# Minibinder design against a PAS domain-containing protein

The target is a PAS domain-containing protein from Rhodospirillales.

Target sequence: MFDVKQSASAFRDTIKSQPLARLYDYWVSKSRGGRLPSRAQIDPLDVPELLPIIFLVDVAWSRGEPDFRFRLVGSKITEIVGSDPTGRNFSSFYDDANLAPMTELYSRVARHGEPFVNNSSAPFSDKDFVKLARLLLPLSEDGEQVDMILGALVFENV

Starting binder sequence: SVYERFLAKLGYIQEALERWLEEGLITIEHAREVVRWFVDEVDDADDDDDDDDDEDEESRRERRRLKRMAYAMFSELQELARLRRR

Structure prediction before any mutation:
Amino acid sequence: MFDVKQSASAFRDTIKSQPLARLYDYWVSKSRGGRLPSRAQIDPLDVPELLPIIFLVDVAWSRGEPDFRFRLVGSKITEIVGSDPTGRNFSSFYDDANLAPMTELYSRVARHGEPFVNNSSAPFSDKDFVKLARLLLPLSEDGEQVDMILGALVFENV
Amino acid sequence: SVYERFLAKLGYIQEALERWLEEGLITIEHAREVVRWFVDEVDDADDDDDDDDDEDEESRRERRRLKRMAYAMFSELQELARLRRR
């Protein structure tokens, strides 16, 4: 099991985006006894300025396989994407080229209970690419199984 | 109760957002996001599946009331912010 406190400094150093680093530090601060934070421990009043770039993904487990659905998507994200993915399963939101890679990425976070960060280019519309930095942070009500992923995106115009 | 805890939380949120907006520490758009987060927490409170039968028609009514109260509170914050720009 990922020990949030013990692993924090090594992973933290890989985060270059200041808003993402702040969200990561906040997520670490909510861990008790090295366990993953729960959704209930995340208080929007603690980070109101980050909420526009934050999103939540429900993780539903069936026979050891996770399924993902967007739950809450910040207004900056919906503005850039051009639509609101809230309530949509990944299969209804992502196109054929992105569905498998995104499902694999989120599955790795859900199975290992470990945070993830990278820079990438993603087509959010059929004609444009937007560079982004992505942070994915696992959440768990029981400290064992990931049931939600707290994500954030920082966008760069190209 | 779950309802009473959410009601208290909404009051706390209103007080904090009013103060922070007055002090210029957040924008009205940040306040909107906080309210959206609260509404989602209300929906996440266990029993938001439609197959929860007759378990809690009252619970569903309480959740709808909380959400209406949250948006009404946000509308008041918008008006206060608008008046302060005058």

All structures and binding effects described here come from computation, not measurement.

Step 1. Scoring D40→S with D44→Q suggests better binding than the starting design. Both aspartates, on binder helix 2, form salt bridges with target R39 and R71. Their replacements give these up: S40 rests against target L72 and Q44 against target R71, while binder E41 picks up a bridge to R39. Several clustered acids may be more than these arginines can compensate, though neither substitution is tested alone. Both carry forward into the reference, the best design so far.

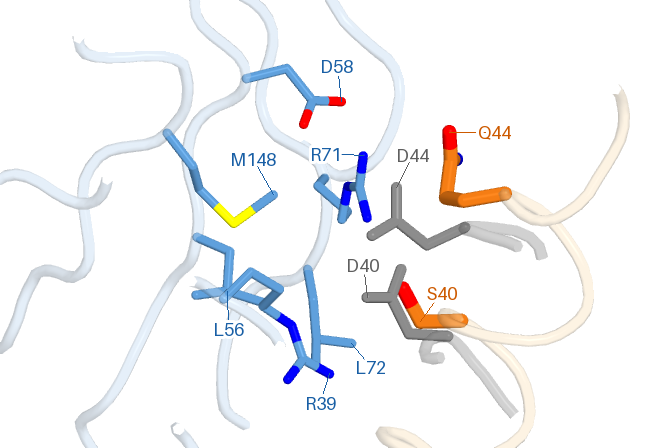
D40→S and D44→Q, with old side chains in gray, new ones in orange, and target residues including R39, R71 and L72 in blue. Only one of the repeated predictions is pictured each time, with dashes for its possible hydrogen bonds; the text goes by what most predictions agree on, which may be fewer bonds.

Step 2. The predicted effect of V34→Y with R36→W on binding is strongly unfavorable. In the reference, V34 on helix 2 fits against target L45 and L51, while binder R36 lies along target L72, hydrogen-bonds to the V73 backbone and pairs with D84. The variant cannot be placed reliably, so its contacts are unknown. Crowding by the rings and loss of the arginine's polar bonds are both plausible causes.

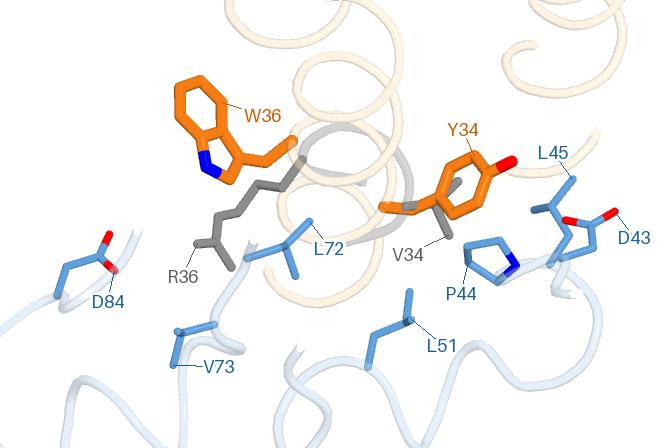
V34→Y and R36→W with target L45, L51, L72, V73 and D84.

Step 3. The variant with E33→D and E41→S, both on helix 2, has higher predicted affinity than the reference. The shorter D33 retains contact with target L51, P52 and S75 and adds a hydrogen bond to the S75 backbone. S41 trades a salt bridge with target R39 for a hydrogen bond, and binder I13 and V34 gain contact with target L45 and P48, respectively. Shorter side chains may let the helix seat more closely. Both substitutions are kept.

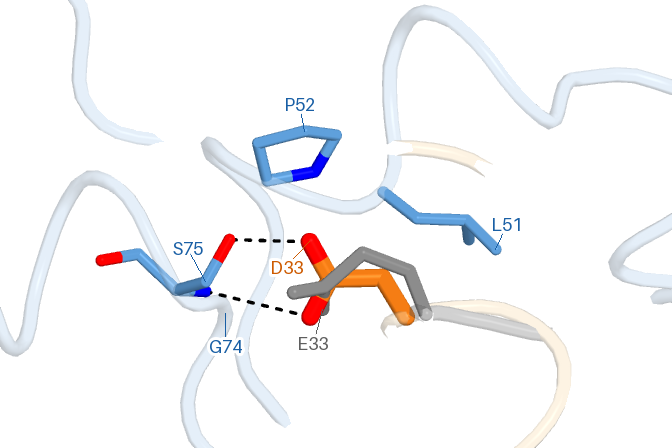
E33→D with target L51, P52, G74 and S75.

Step 4. The expected effect of D33→Y with W37→I on affinity is severely detrimental. In the reference, W37 on helix 2 sits among target R39, I42, P44, L51, L56 and L72, a mostly hydrophobic pocket. No dependable binding arrangement emerges for the variant. Isoleucine probably underfills the pocket, and tyrosine is unlikely to reproduce the aspartate's bonds to target S75, but the two effects cannot be separated.

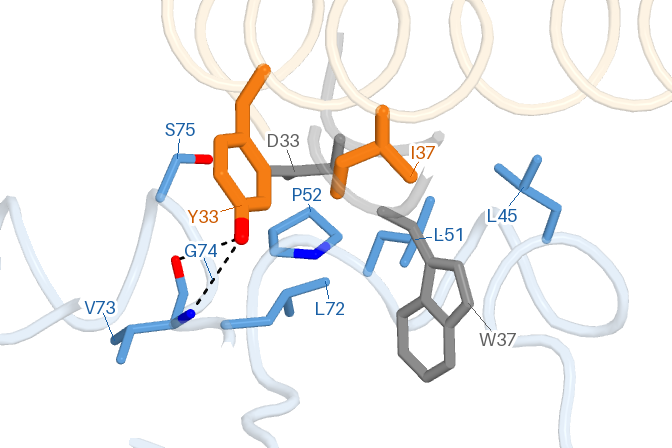
W37→I and D33→Y with target L51, P52, L72 and S75.

Step 5. Modelling V34→M with Q44→W suggests much poorer binding. In the reference, binder V34 touches target P44, P48 and L51, and binder Q44 hydrogen-bonds to target R39 while leaning on R71. The variant's position on the target is uncertain. Both replacements add bulk to the contact face of helix 2, which may prevent it from seating.

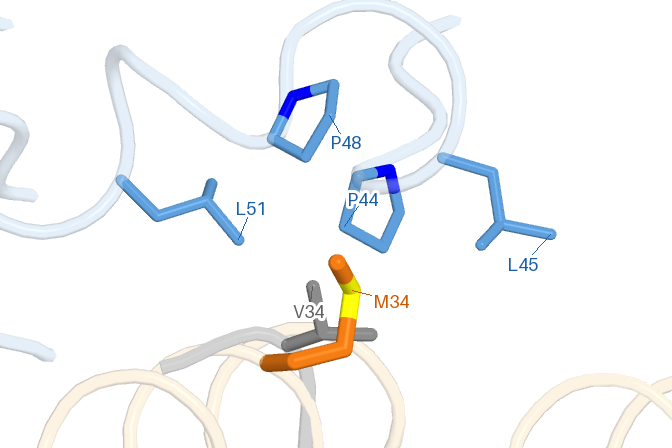
V34→M with target P44, L45, P48 and L51.

Step 6. For W20→M with D49→L, the computed effect on binding is favorable. W20 on helix 1 touches target L45 and P48, whereas methionine touches only L45. Binder L17 joins that contact as I13 leaves it; the binder's K9 salt bridge to target D43 and W37 packing against target R39 also disappear. Loop position 49 has no lasting target contact in either form. Flexible methionine may help helix 1 settle around L45, though an indirect loop effect is possible. Both substitutions enter the reference.

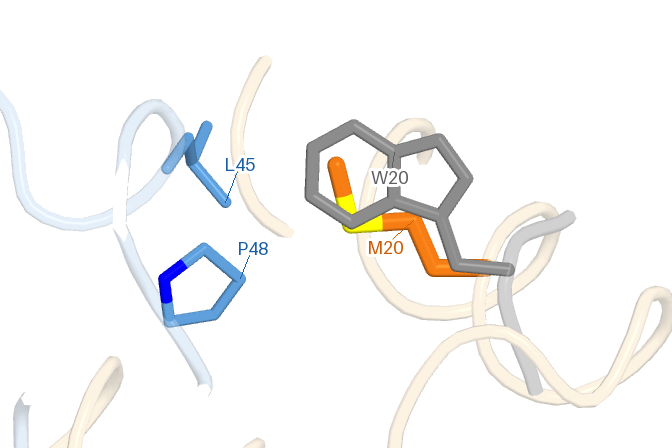
W20→M with target L45 and P48.

Step 7. With I26→L and S40→D, predicted affinity is lower than the reference's. Binder loop residue 26 loses target P48, while D40 replaces serine's hydrogen bond to target R39 with salt bridges to R39 and R71. Binder K9 and I13 replace A16 and L17 against target L45, K9 regains target D43, and binder H30 leaves P48. The added salt bridges apparently do not make up for the disturbed packing.

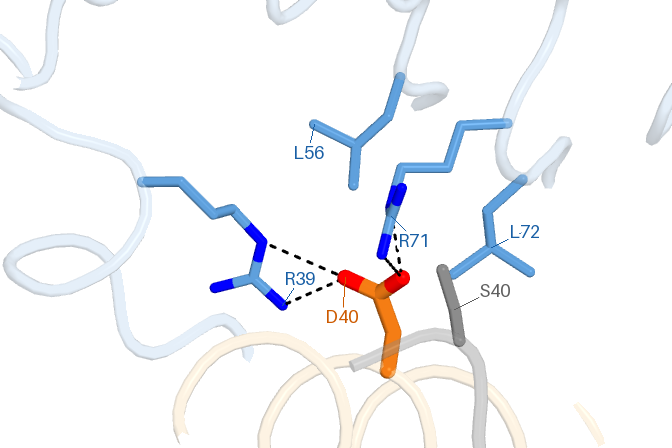
S40→D with target R39, L56, R71 and L72.

Step 8. Y12→F with L17→V is expected to be highly detrimental to affinity. Both helix 1 positions meet target L45 in the reference. Phenylalanine preserves that contact, but the shorter valine only grazes it, and binder R36 gains a hydrogen bond to target T86. Looser coverage of L45 may explain the drop, although removal of the tyrosine hydroxyl could also matter.

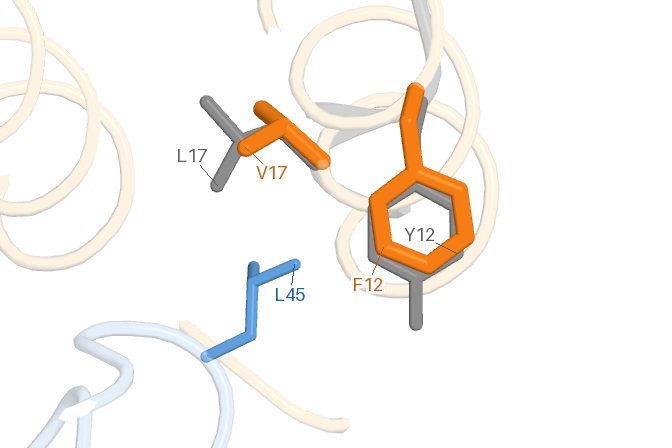
Y12→F and L17→V with target L45.

Step 9. Scoring D48→Q with M69→E suggests essentially unchanged binding. These positions, on helices 2 and 3, make no consistent target contact before or after. A close approach of like charges between binder D47 and target D58 disappears without evident benefit. The reference remains the design from step 6.

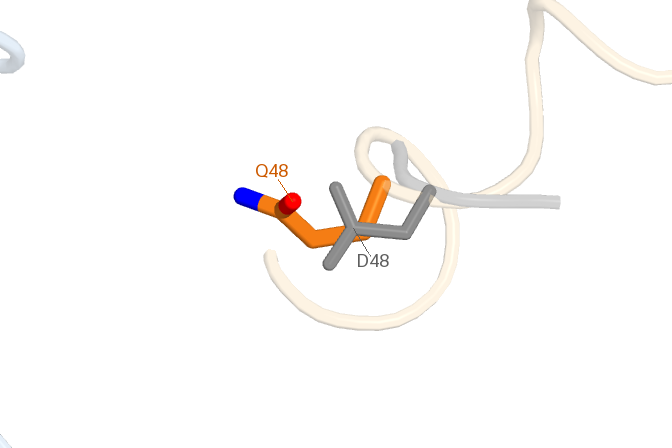
D48→Q, with no target residue near enough to draw.

Step 10. The predicted effect of K9→D with E58→R on binding is roughly null. Neither position 9 on helix 1 nor position 58 on helix 3 engages the target steadily in the reference or the variant, which probably explains why both charge reversals are tolerated. Neither is kept.

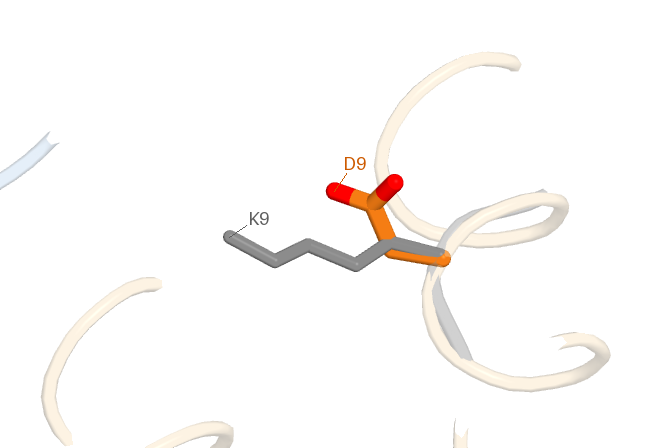
K9→D, with no target residue within drawing range.

Step 11. The variant with S41→R and D43→P has far lower predicted affinity. Binder residue 41 goes from hydrogen-bonding with target R39 to placing a positive charge beside it. Binder D43 only brushes target R71, and proline there has no steady contact but may distort helix 2. Binder Q44 loses both target arginines and H30 loses target P52, although W37 and S40 gain contacts with target L150 and R71, respectively. Repulsion and backbone strain could each contribute.

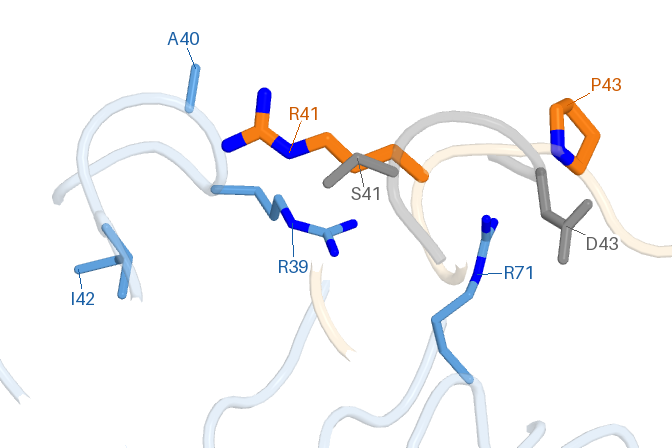
S41→R and D43→P with target R39, A40, I42 and R71.

Step 12. No appreciable effect on affinity is expected from E29→Q with D53→G. On helix 2, Q29 forms a hydrogen bond to target S75 that glutamate lacks, while loop position 53 has no regular target contact either way. The new bond may add little because binder D33 already engages S75. The reference stands.

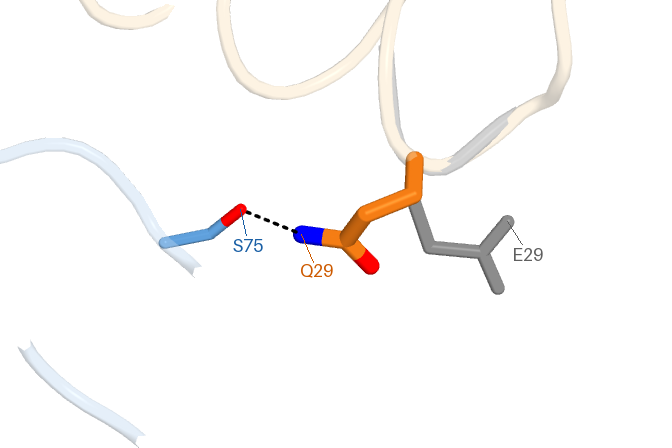
E29→Q with target S75.

Step 13. Modelling S40→D with Q44→R suggests far poorer binding. D40 bridges to target R39 and R71 but leaves L72. R44 reaches target D58, E141 and D147 with salt bridges, yet it gives up glutamine's hydrogen bond to R39 and brings positive charge close to R71. That repulsion, together with the cost of stripping water from charged groups, may outweigh the new pairings.

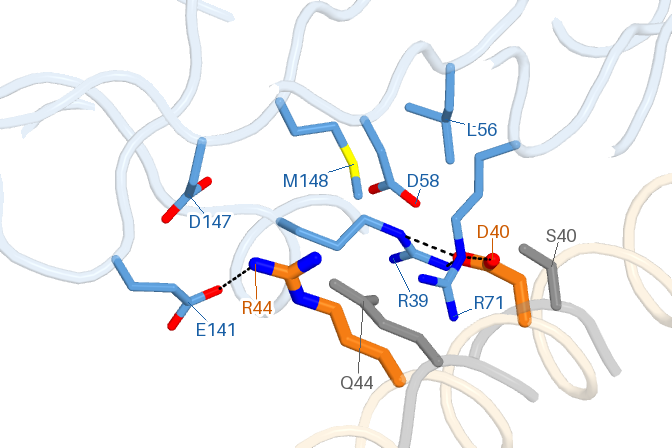
Q44→R and S40→D with target R39, D58, R71, E141 and D147.

Step 14. For Q44→L with R84→L, the computed effect on binding is strongly unfavorable. Leucine at 44 still lies against target R71 but cannot supply glutamine's hydrogen bond to target R39. Binder position 84, on helix 3, has no persistent target contact in either form. The missing bond is the more direct explanation, though an effect of L84 on the binder's fold is not excluded.

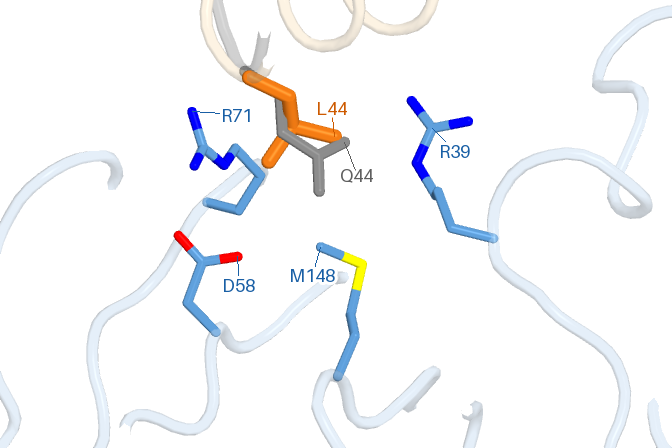
Q44→L with target R39, D58, R71 and M148.

Step 15. With S40→D and Y71→D, predicted affinity falls far below the reference's. D40 again pairs with target R39 and R71 and leaves L72, while binder Q44 loses both arginines. Binder position 71, on helix 3, makes no steady target contact before or after. D40 may displace the glutamine, and replacing an aromatic ring with a charge may unsettle the binder itself.

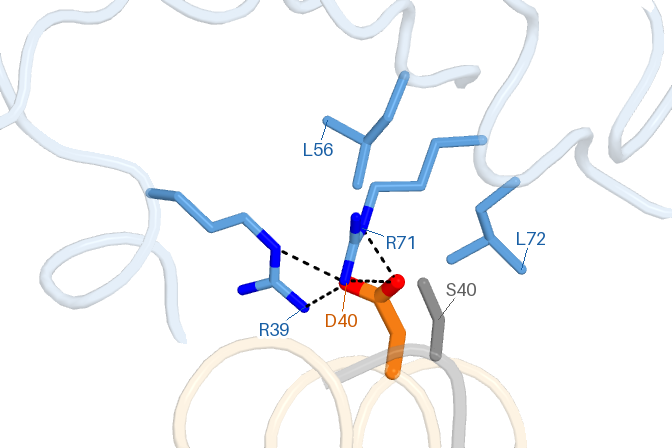
S40→D with target R39, L56, R71 and L72.

Step 16. Little or no effect on affinity is expected from I13→V with R32→H. Position 13 on helix 1 only skims target L45 with either side chain, and position 32 on helix 2 loses a marginal contact with target S75. Both seem peripheral in this reference, and neither substitution is retained.

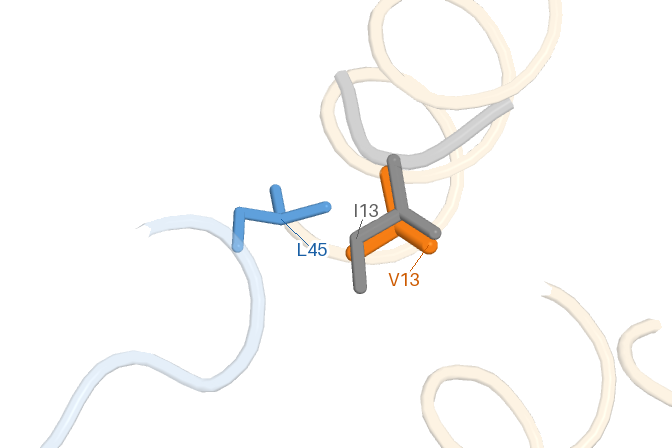
I13→V with target L45.

Step 17. Scoring A16→Q with M20→I suggests much poorer binding. Both helix 1 residues touch target L45 in the reference. Glutamine maintains contact but puts a larger, polar group against the leucine, while the branched isoleucine scarcely reaches it. Either change could spoil the hydrophobic fit.

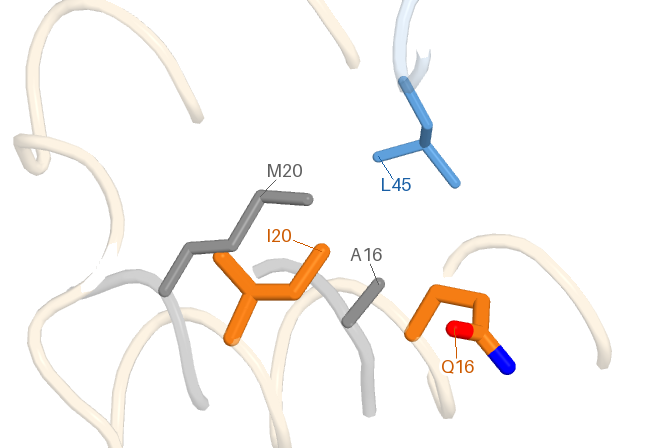
A16→Q and M20→I with target L45.

The best design overall is the reference from step 6, which carries W20→M, E33→D, D40→S, E41→S, D44→Q and D49→L. It is predicted to bind far better than the starting design, and its interface is modelled with confidence.

Final binder sequence: SVYERFLAKLGYIQEALERMLEEGLITIEHARDVVRWFVSSVDQADDDLDDDDDEDEESRRERRRLKRMAYAMFSELQELARLRRR

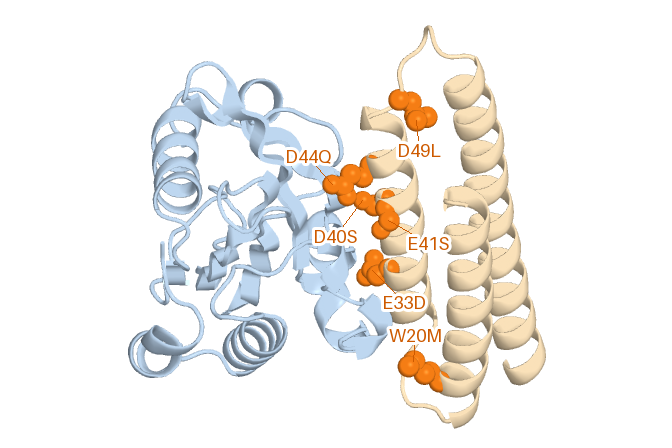
The final complex, with the target in pale blue, the binder in pale orange, and side chains that differ from the start as orange spheres.

The predictions favor a binder whose helix 2 carries most of the interface. Tryptophan at 37 fills the pocket formed by target I42, P44, L51, L56 and L72, beside a compact valine at 34. Aspartate at 33 hydrogen-bonds to target S75, and arginine at 36 engages the target's V73 backbone and D84. On helix 1, the favored set is Y12, A16, L17 and M20, a largely nonpolar cover for target L45, with binder I26 and H30 against target P48.

Facing target R39 and R71, the predictions favor neutral polar side chains: serine at 40 and 41 and glutamine at 44, all hydrogen-bonding to R39. Aspartate at 40 looks complementary to these arginines, yet every variant that restores it has poorer predicted binding despite its salt bridges.

Because substitutions come in pairs, preferences at single positions remain inferences. Within that limit, the predictions argue against extra bulk at binder positions 33 and 34, tryptophan at 36, a smaller residue at 37, proline within helix 2, positive charge at 41, charged or hydrophobic replacements at 44, and looser or more polar packing around target L45.